Designing a minibinder for RNA polymerase subunit omega

Our target is DNA-directed RNA polymerase subunit omega from Verrucomicrobiota: MRNDYLQSALQVIDDPNILVNVVSRRVKQLKRGFRPLVVSLEKLSPTDIALREIAEGRITYALPRQDPPPRGGNPPVWPPDPNPGLPSPS

We start from this minibinder: QKKSAEEIIRAVVEAFEFLASLAAQASGKSKDKAFEKAYKALIKSAKSGLSKEEVKKLLKKFGKQLAGDNISDESIDNFIDAIFDPD

Structure prediction before any mutation:
Amino acid sequence: MRNDYLQSALQVIDDPNILVNVVSRRVKQLKRGFRPLVVSLEKLSPTDIALREIAEGRITYALPRQDPPPRGGNPPVWPPDPNPGLPSPS
Amino acid sequence: QKKSAEEIIRAVVEAFEFLASLAAQASGKSKDKAFEKAYKALIKSAKSGLSKEEVKKLLKKFGKQLAGDNISDESIDNFIDAIFDPD
Repeated sequence: MRNDYLQSALQVIDDPNILVNVVSRRVKQLKRGFRPLVVSLEKLSPTDIALREIAEGRITYALPRQDPPPRGGNPPVWPPDPNPGLPSPS
Repeated sequence: QKKSAEEIIRAVVEAFEFLASLAAQASGKSKDKAFEKAYKALIKSAKSGLSKEEVKKLLKKFGKQLAGDNISDESIDNFIDAIFDPD
């Protein structure tokens, strides 16, 4: 668990109850195979990914819509993949 | 359908460390020996062959004792459910 990510996320969402609910929703999405919105050279837990996404302003307490996984018929250019040889989380 | 103890331990580590760190940050207090004792008890329970549901129930109990002053019981339950049963 990255305490630096937690501290940075609390700067963005200073209510612990709101923060935990945002993290919970995002962790479910990530565990279901949604693509991370941040790039890391290390493997991060879904919780650490969510905290970093909040800290970098990628998600907020106005939670992103649960858009479906990448569109099956015409996916956009893949965002940067820190581990191109590693399959997506699933 | 028995999950491996390794899988359960990883879930405990992820969930309990987050709740403990958030509670400490929110309260301005350091983690103490009670936090460490609860953590060790959870890991021991997962290693001793308790079911996923039994470990999850213990984690919810300890999480509420740890963070219940700063995070609602419902939010703690939802977070632990998200870690253990994401669907």

Every structure and binding effect here, however believable, is computed rather than measured.

We begin with Q65R, in the binder's third helix, and predicted binding is about the same. Neither side chain makes lasting contact with the target, so we keep the starting design.

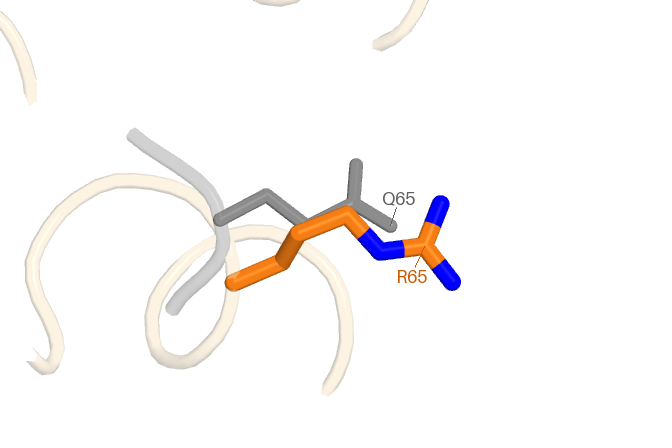
Q65R, old side chain gray and new orange, with no target residue (blue elsewhere) near enough to draw. Dashes in these pictures mark polar contacts in a single prediction; the text follows the consensus of the predictions, so the two can differ.

With F79H, in the fourth helix, the binder is predicted to bind more tightly. Histidine keeps phenylalanine's contacts with target V20 and S24, reaches V23, and hydrogen-bonds to S24. A polar ring seems to suit this meeting of valines and a hydroxyl. This becomes the best design so far, our base for further edits and comparisons.

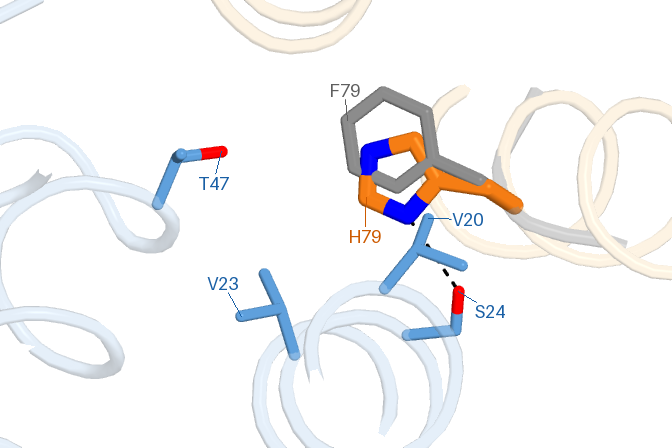
F79H with target V20, V23, S24 and T47.

S75V, in the same helix, leaves predicted binding essentially unchanged. Hydrogen bonds to target N17 and N21 give way to packing against those residues and V20, apparently an even trade. Serine stays.

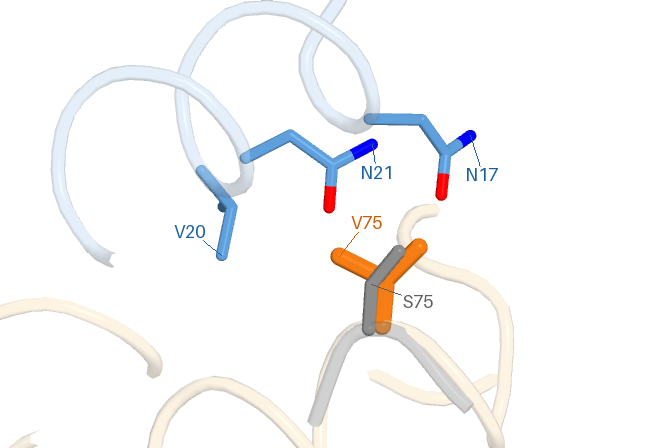
S75V with target N17, V20 and N21.

Next comes E14Q/F18E/L22V/P86V, and predicted binding is far weaker, with no reliable placement on the target. Binder F18, in the first helix, had rested against target V20, V23, T47 and L51. A charge in that greasy patch is probably costly, though E14Q also removes a salt bridge to target K31.

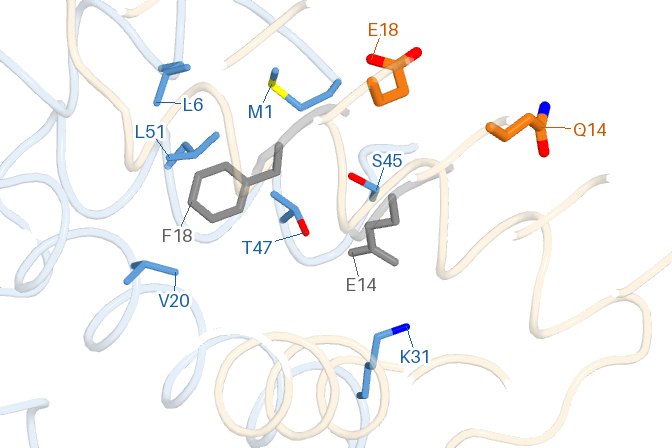
F18E and E14Q on the earlier pose, with target V20, K31, T47 and L51.

Q25K, in the first helix, makes little difference to predicted binding. Lysine adds target L6 to the contacts with Q7 and L10, while binder S21 loses its hydrogen bond to target N3. These may cancel, and we keep glutamine.

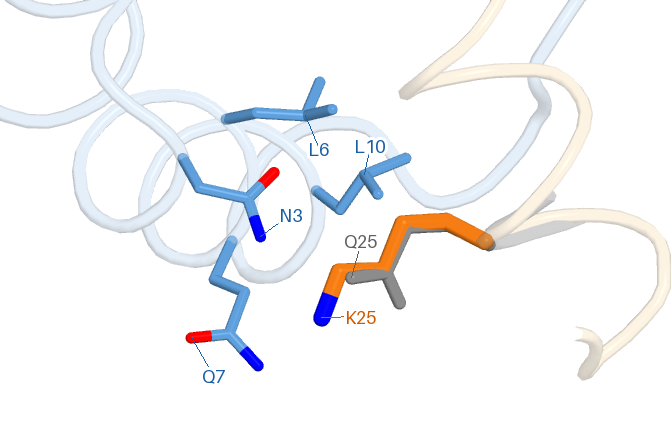
Q25K with target N3, L6, Q7 and L10.

The E14K/E17Q/A82L/I83E variant is predicted to bind far more weakly, and no convincing complex emerges. Lysine at binder position 14 would face its own charge in target K31, and glutamate replaces an isoleucine lying against target V27 and K31. Either could hurt, but we cannot separate the edits.

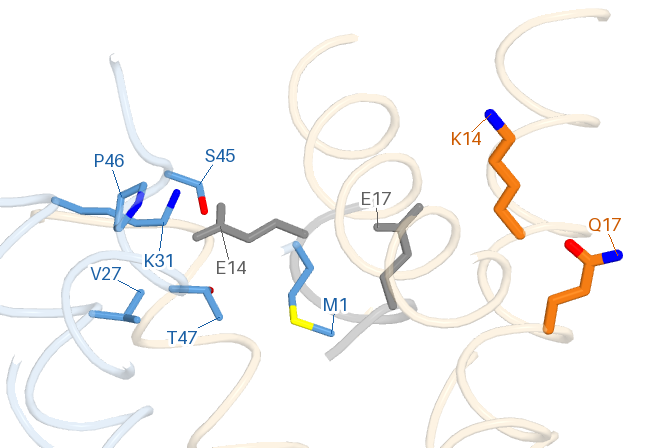
E14K and E17Q on the earlier pose, with target M1, K31 and T47.

For E14F/E17M/I71L/P86E, predicted binding is weaker. Binder position 14 gives up its salt bridge to target K31 and hydrogen bonds to T47, touching S45 and W78 instead. The methionine meets target P87, while binder position 86 loses its hold. The new hydrophobic contacts apparently cannot repay the losses.

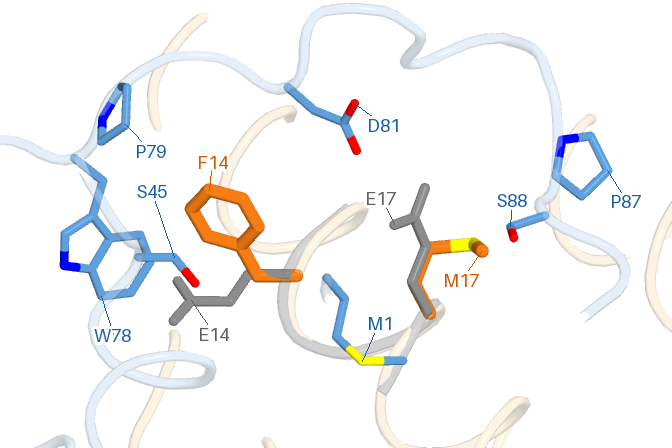
E14F and E17M with target S45, W78 and P87, the old binder laid onto the new pose.

A82Y, in the fourth helix, is predicted to bind more weakly. Alanine touches target S24, and tyrosine reaches R25 and K28 as well. The contacts don't explain the decline, but notice that touching more of the target need not help.

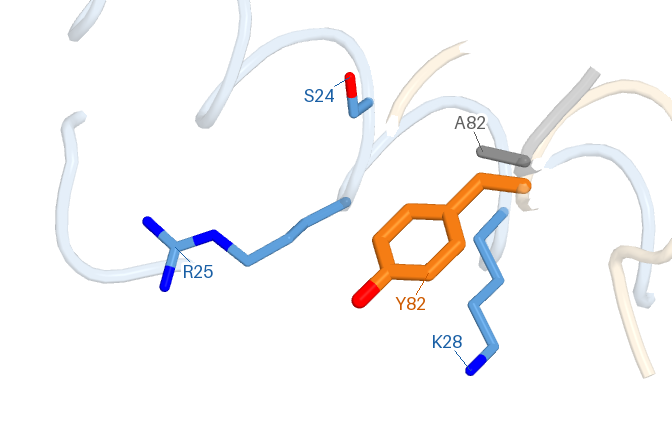
A82Y with target S24, R25 and K28.

Now we take R10E/Q25R/K29R/D87N, and predicted binding is stronger. Binder R25 lies along target L6, Q7 and L10, positions 10 and 29 make no lasting contact, and position 87 only grazes target R32. It is tempting to credit R25, but lysine reached the same residues without benefit, so the cause remains open. All four edits join F79H in the best design so far.

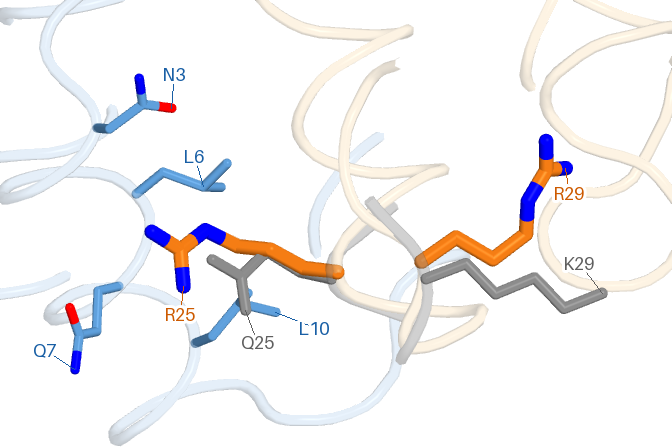
Q25R and K29R with target N3, L6, Q7 and L10.

P86Q, in the binder's tail, weakens predicted binding. Proline rests against target K28 and K31, with a backbone hydrogen bond to R32, whereas glutamine keeps only K31. The rigid ring may hold the tail in a useful shape.

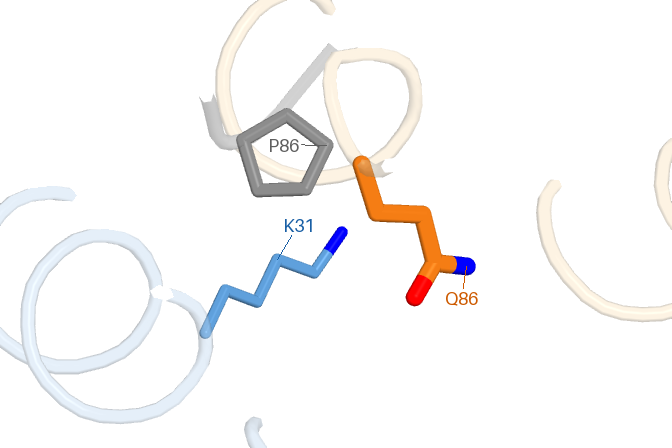
P86Q with target K31, the old binder laid onto the new pose.

With E14M/S21M/N70H/N78Q, the design is predicted to bind more weakly. Binder M14 touches target P46 but cannot reproduce glutamate's bonds to K31 and T47. That loss plausibly outweighs the new contacts of binder M21 with target M1 and N3, and of binder H70 with target N17.

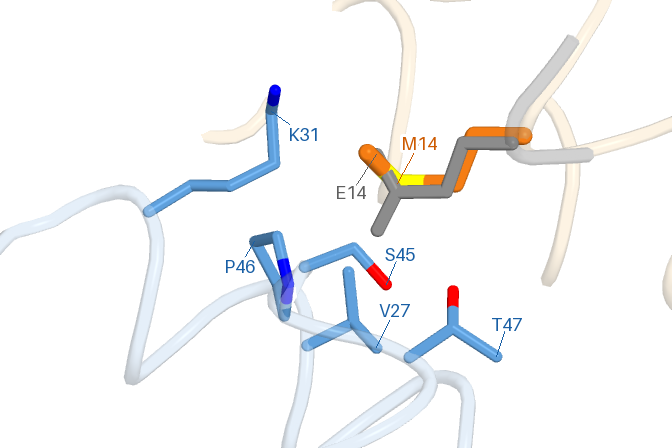
E14M with target K31, P46 and T47.

The next step edits the binder with L22R/K31E/S75D/N87E, and predicted binding is far weaker. There is no trustworthy pose, so we reason from the old one. Binder L22 sat against target L10 and P16, a nonpolar surface that probably suits arginine poorly. S75D may also disturb the hydrogen bonds to target N17 and N21.

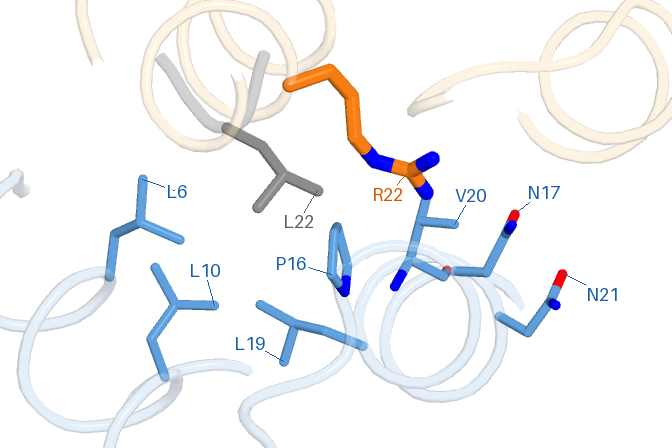
L22R on the earlier pose, with target L10, P16, L19 and V20.

E17L/L22F/H79V/N87S is predicted to bind far more weakly. Valine at binder position 79 keeps target V20 and a backbone hydrogen bond to S24, but loses the ring's packing against V23 and S24. The bulkier binder F22 trades target L10 for L6 and V20, and binder S75 loses its bond to target N21. The damage may well be shared.

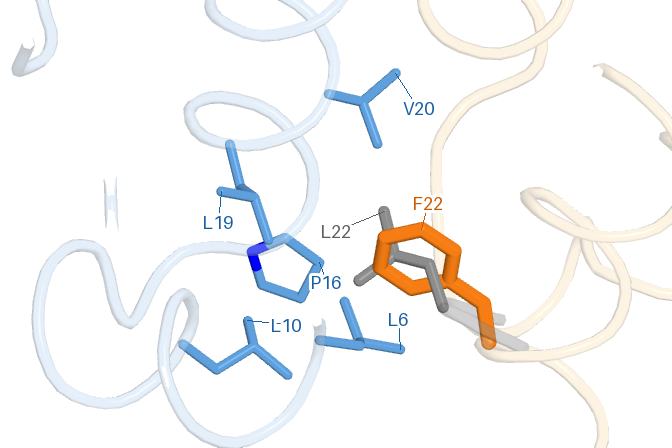
L22F with target L6, L10, P16 and V20.

When we try F18M alone, predicted binding is weaker. Methionine keeps target V20 and V23 and finds M1 and L19, but lets go of L6, T47 and L51. Binder H79 loses packing too. A flexible chain seems to fill this patch less well than a broad ring.

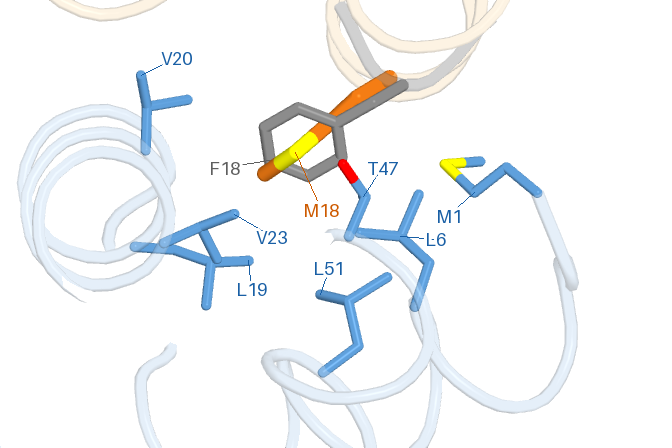
F18M with target L6, V20, V23, T47 and L51.

E17D/R25F/A82F/D85K gives weaker predicted binding. Binder D17 still bonds to the backbone of target M1, and binder K85 gains a backbone bond to target K28, but binder positions 18 and 25 both lose target L6. Binder F82 makes the contacts tyrosine made, which again suggests that a large ring is unwelcome there.

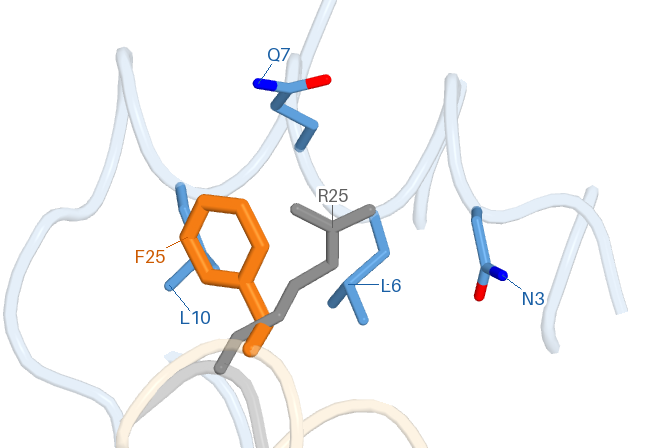
R25F with target N3, L6, Q7 and L10.

For F18M/S72D/S75P/I83E, predicted binding is far weaker, and the binder finds no dependable position. F18M is already unfavorable alone. Beyond that, both serines that bond to target N17 are replaced, proline may distort the fourth helix, and a charge arrives beside target V27.

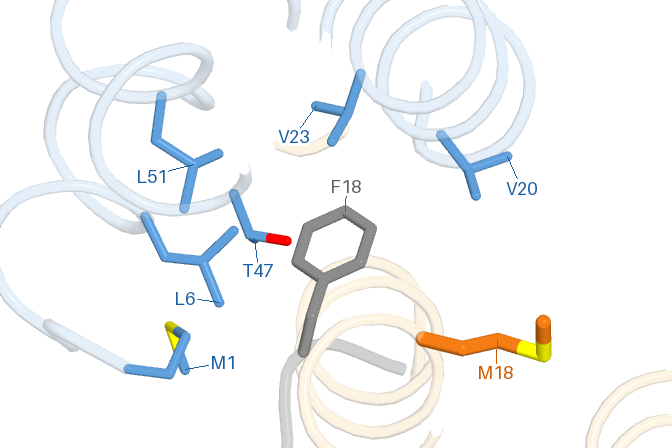
F18M on the earlier pose, with target V20, V23, T47 and L51.

I71L, in the loop before the fourth helix, is predicted to bind about as tightly as the best design so far. Leucine settles against target P16 and N17, which isoleucine only brushes, while binder H79 loses target V23. With no clear gain, isoleucine stays.

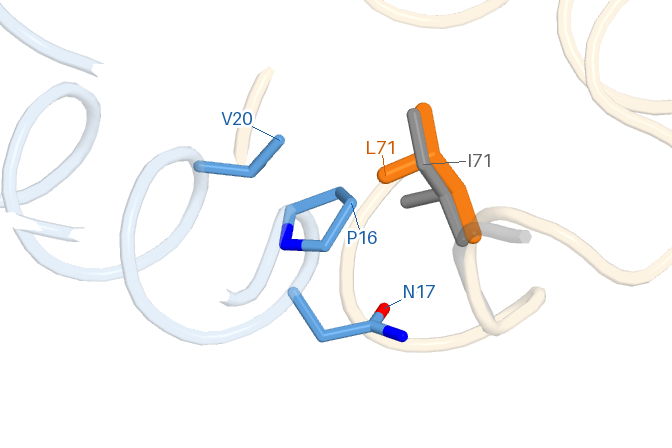
I71L with target P16, N17 and V20.

With F18T, predicted binding is far weaker. Threonine touches only target M1 and T47, giving up L6, V20, V23 and L51. Phenylalanine, methionine and threonine thus fall in order, suggesting that this site rewards hydrophobic bulk.

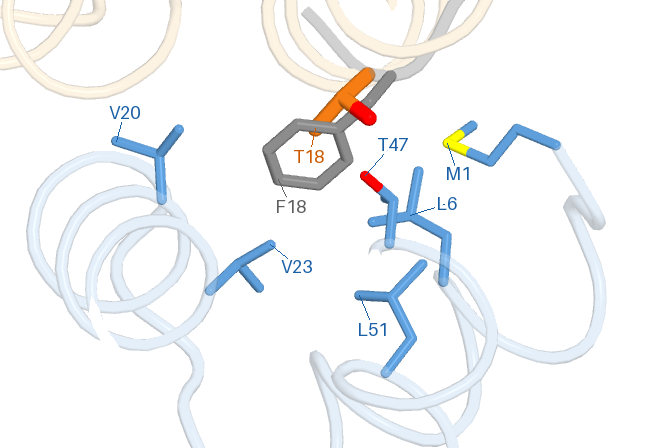
F18T with target M1, V20, V23, T47 and L51.

E14G is predicted to bind far more weakly. The salt bridge to target K31 and the hydrogen bonds to T47 vanish, and binder I83 loses its packing against target V27 and K31. This step isolates position 14, although glycine may also loosen the helix.

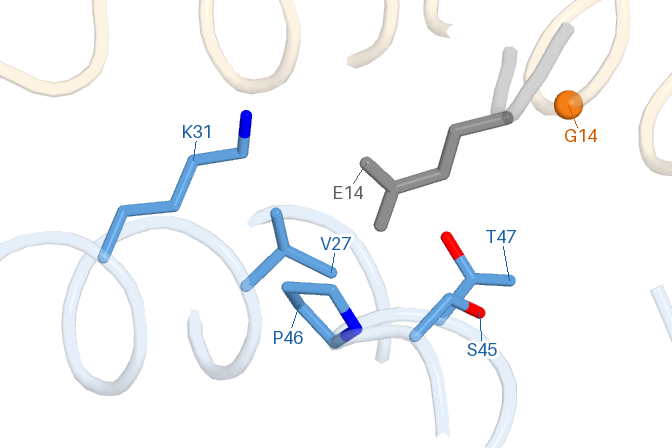
E14G with target V27, K31 and T47.

The best design overall, predicted to bind more tightly than the start, carries R10E/Q25R/K29R/F79H/D87N: QKKSAEEIIEAVVEAFEFLASLAARASGRSKDKAFEKAYKALIKSAKSGLSKEEVKKLLKKFGKQLAGDNISDESIDNHIDAIFDPN

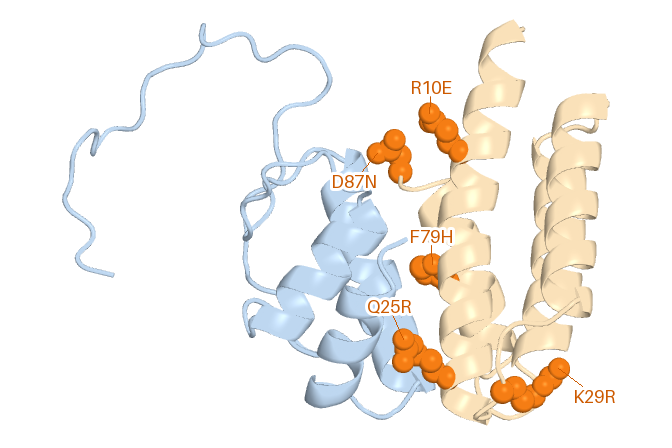
The whole complex, target pale blue and binder pale orange, with side chains that differ from the start as orange spheres.

So what does this target want? On the binder's first helix, the predictions favor glutamate at 14, bonding to target K31 and T47, and a large hydrophobic ring at 18, covering the patch around target V20 and V23. Further along the binder, they favor histidine at 79, which both packs and bonds at target S24, a small residue at 82, and proline at 86. Leucine at 22, arginine at 25 and isoleucine at 83 also look suitable, though that evidence comes only from combined edits. Binder positions 65, 71 and 75 each tolerate the single edit we tried.

The predictions argue against removing the acid at 14, shrinking the ring at 18, adding a ring at 82 and, less certainly, placing charges at 18, 22 or 83. Extra contacts alone are a poor guide, so ask whether each side chain suits the surface it meets.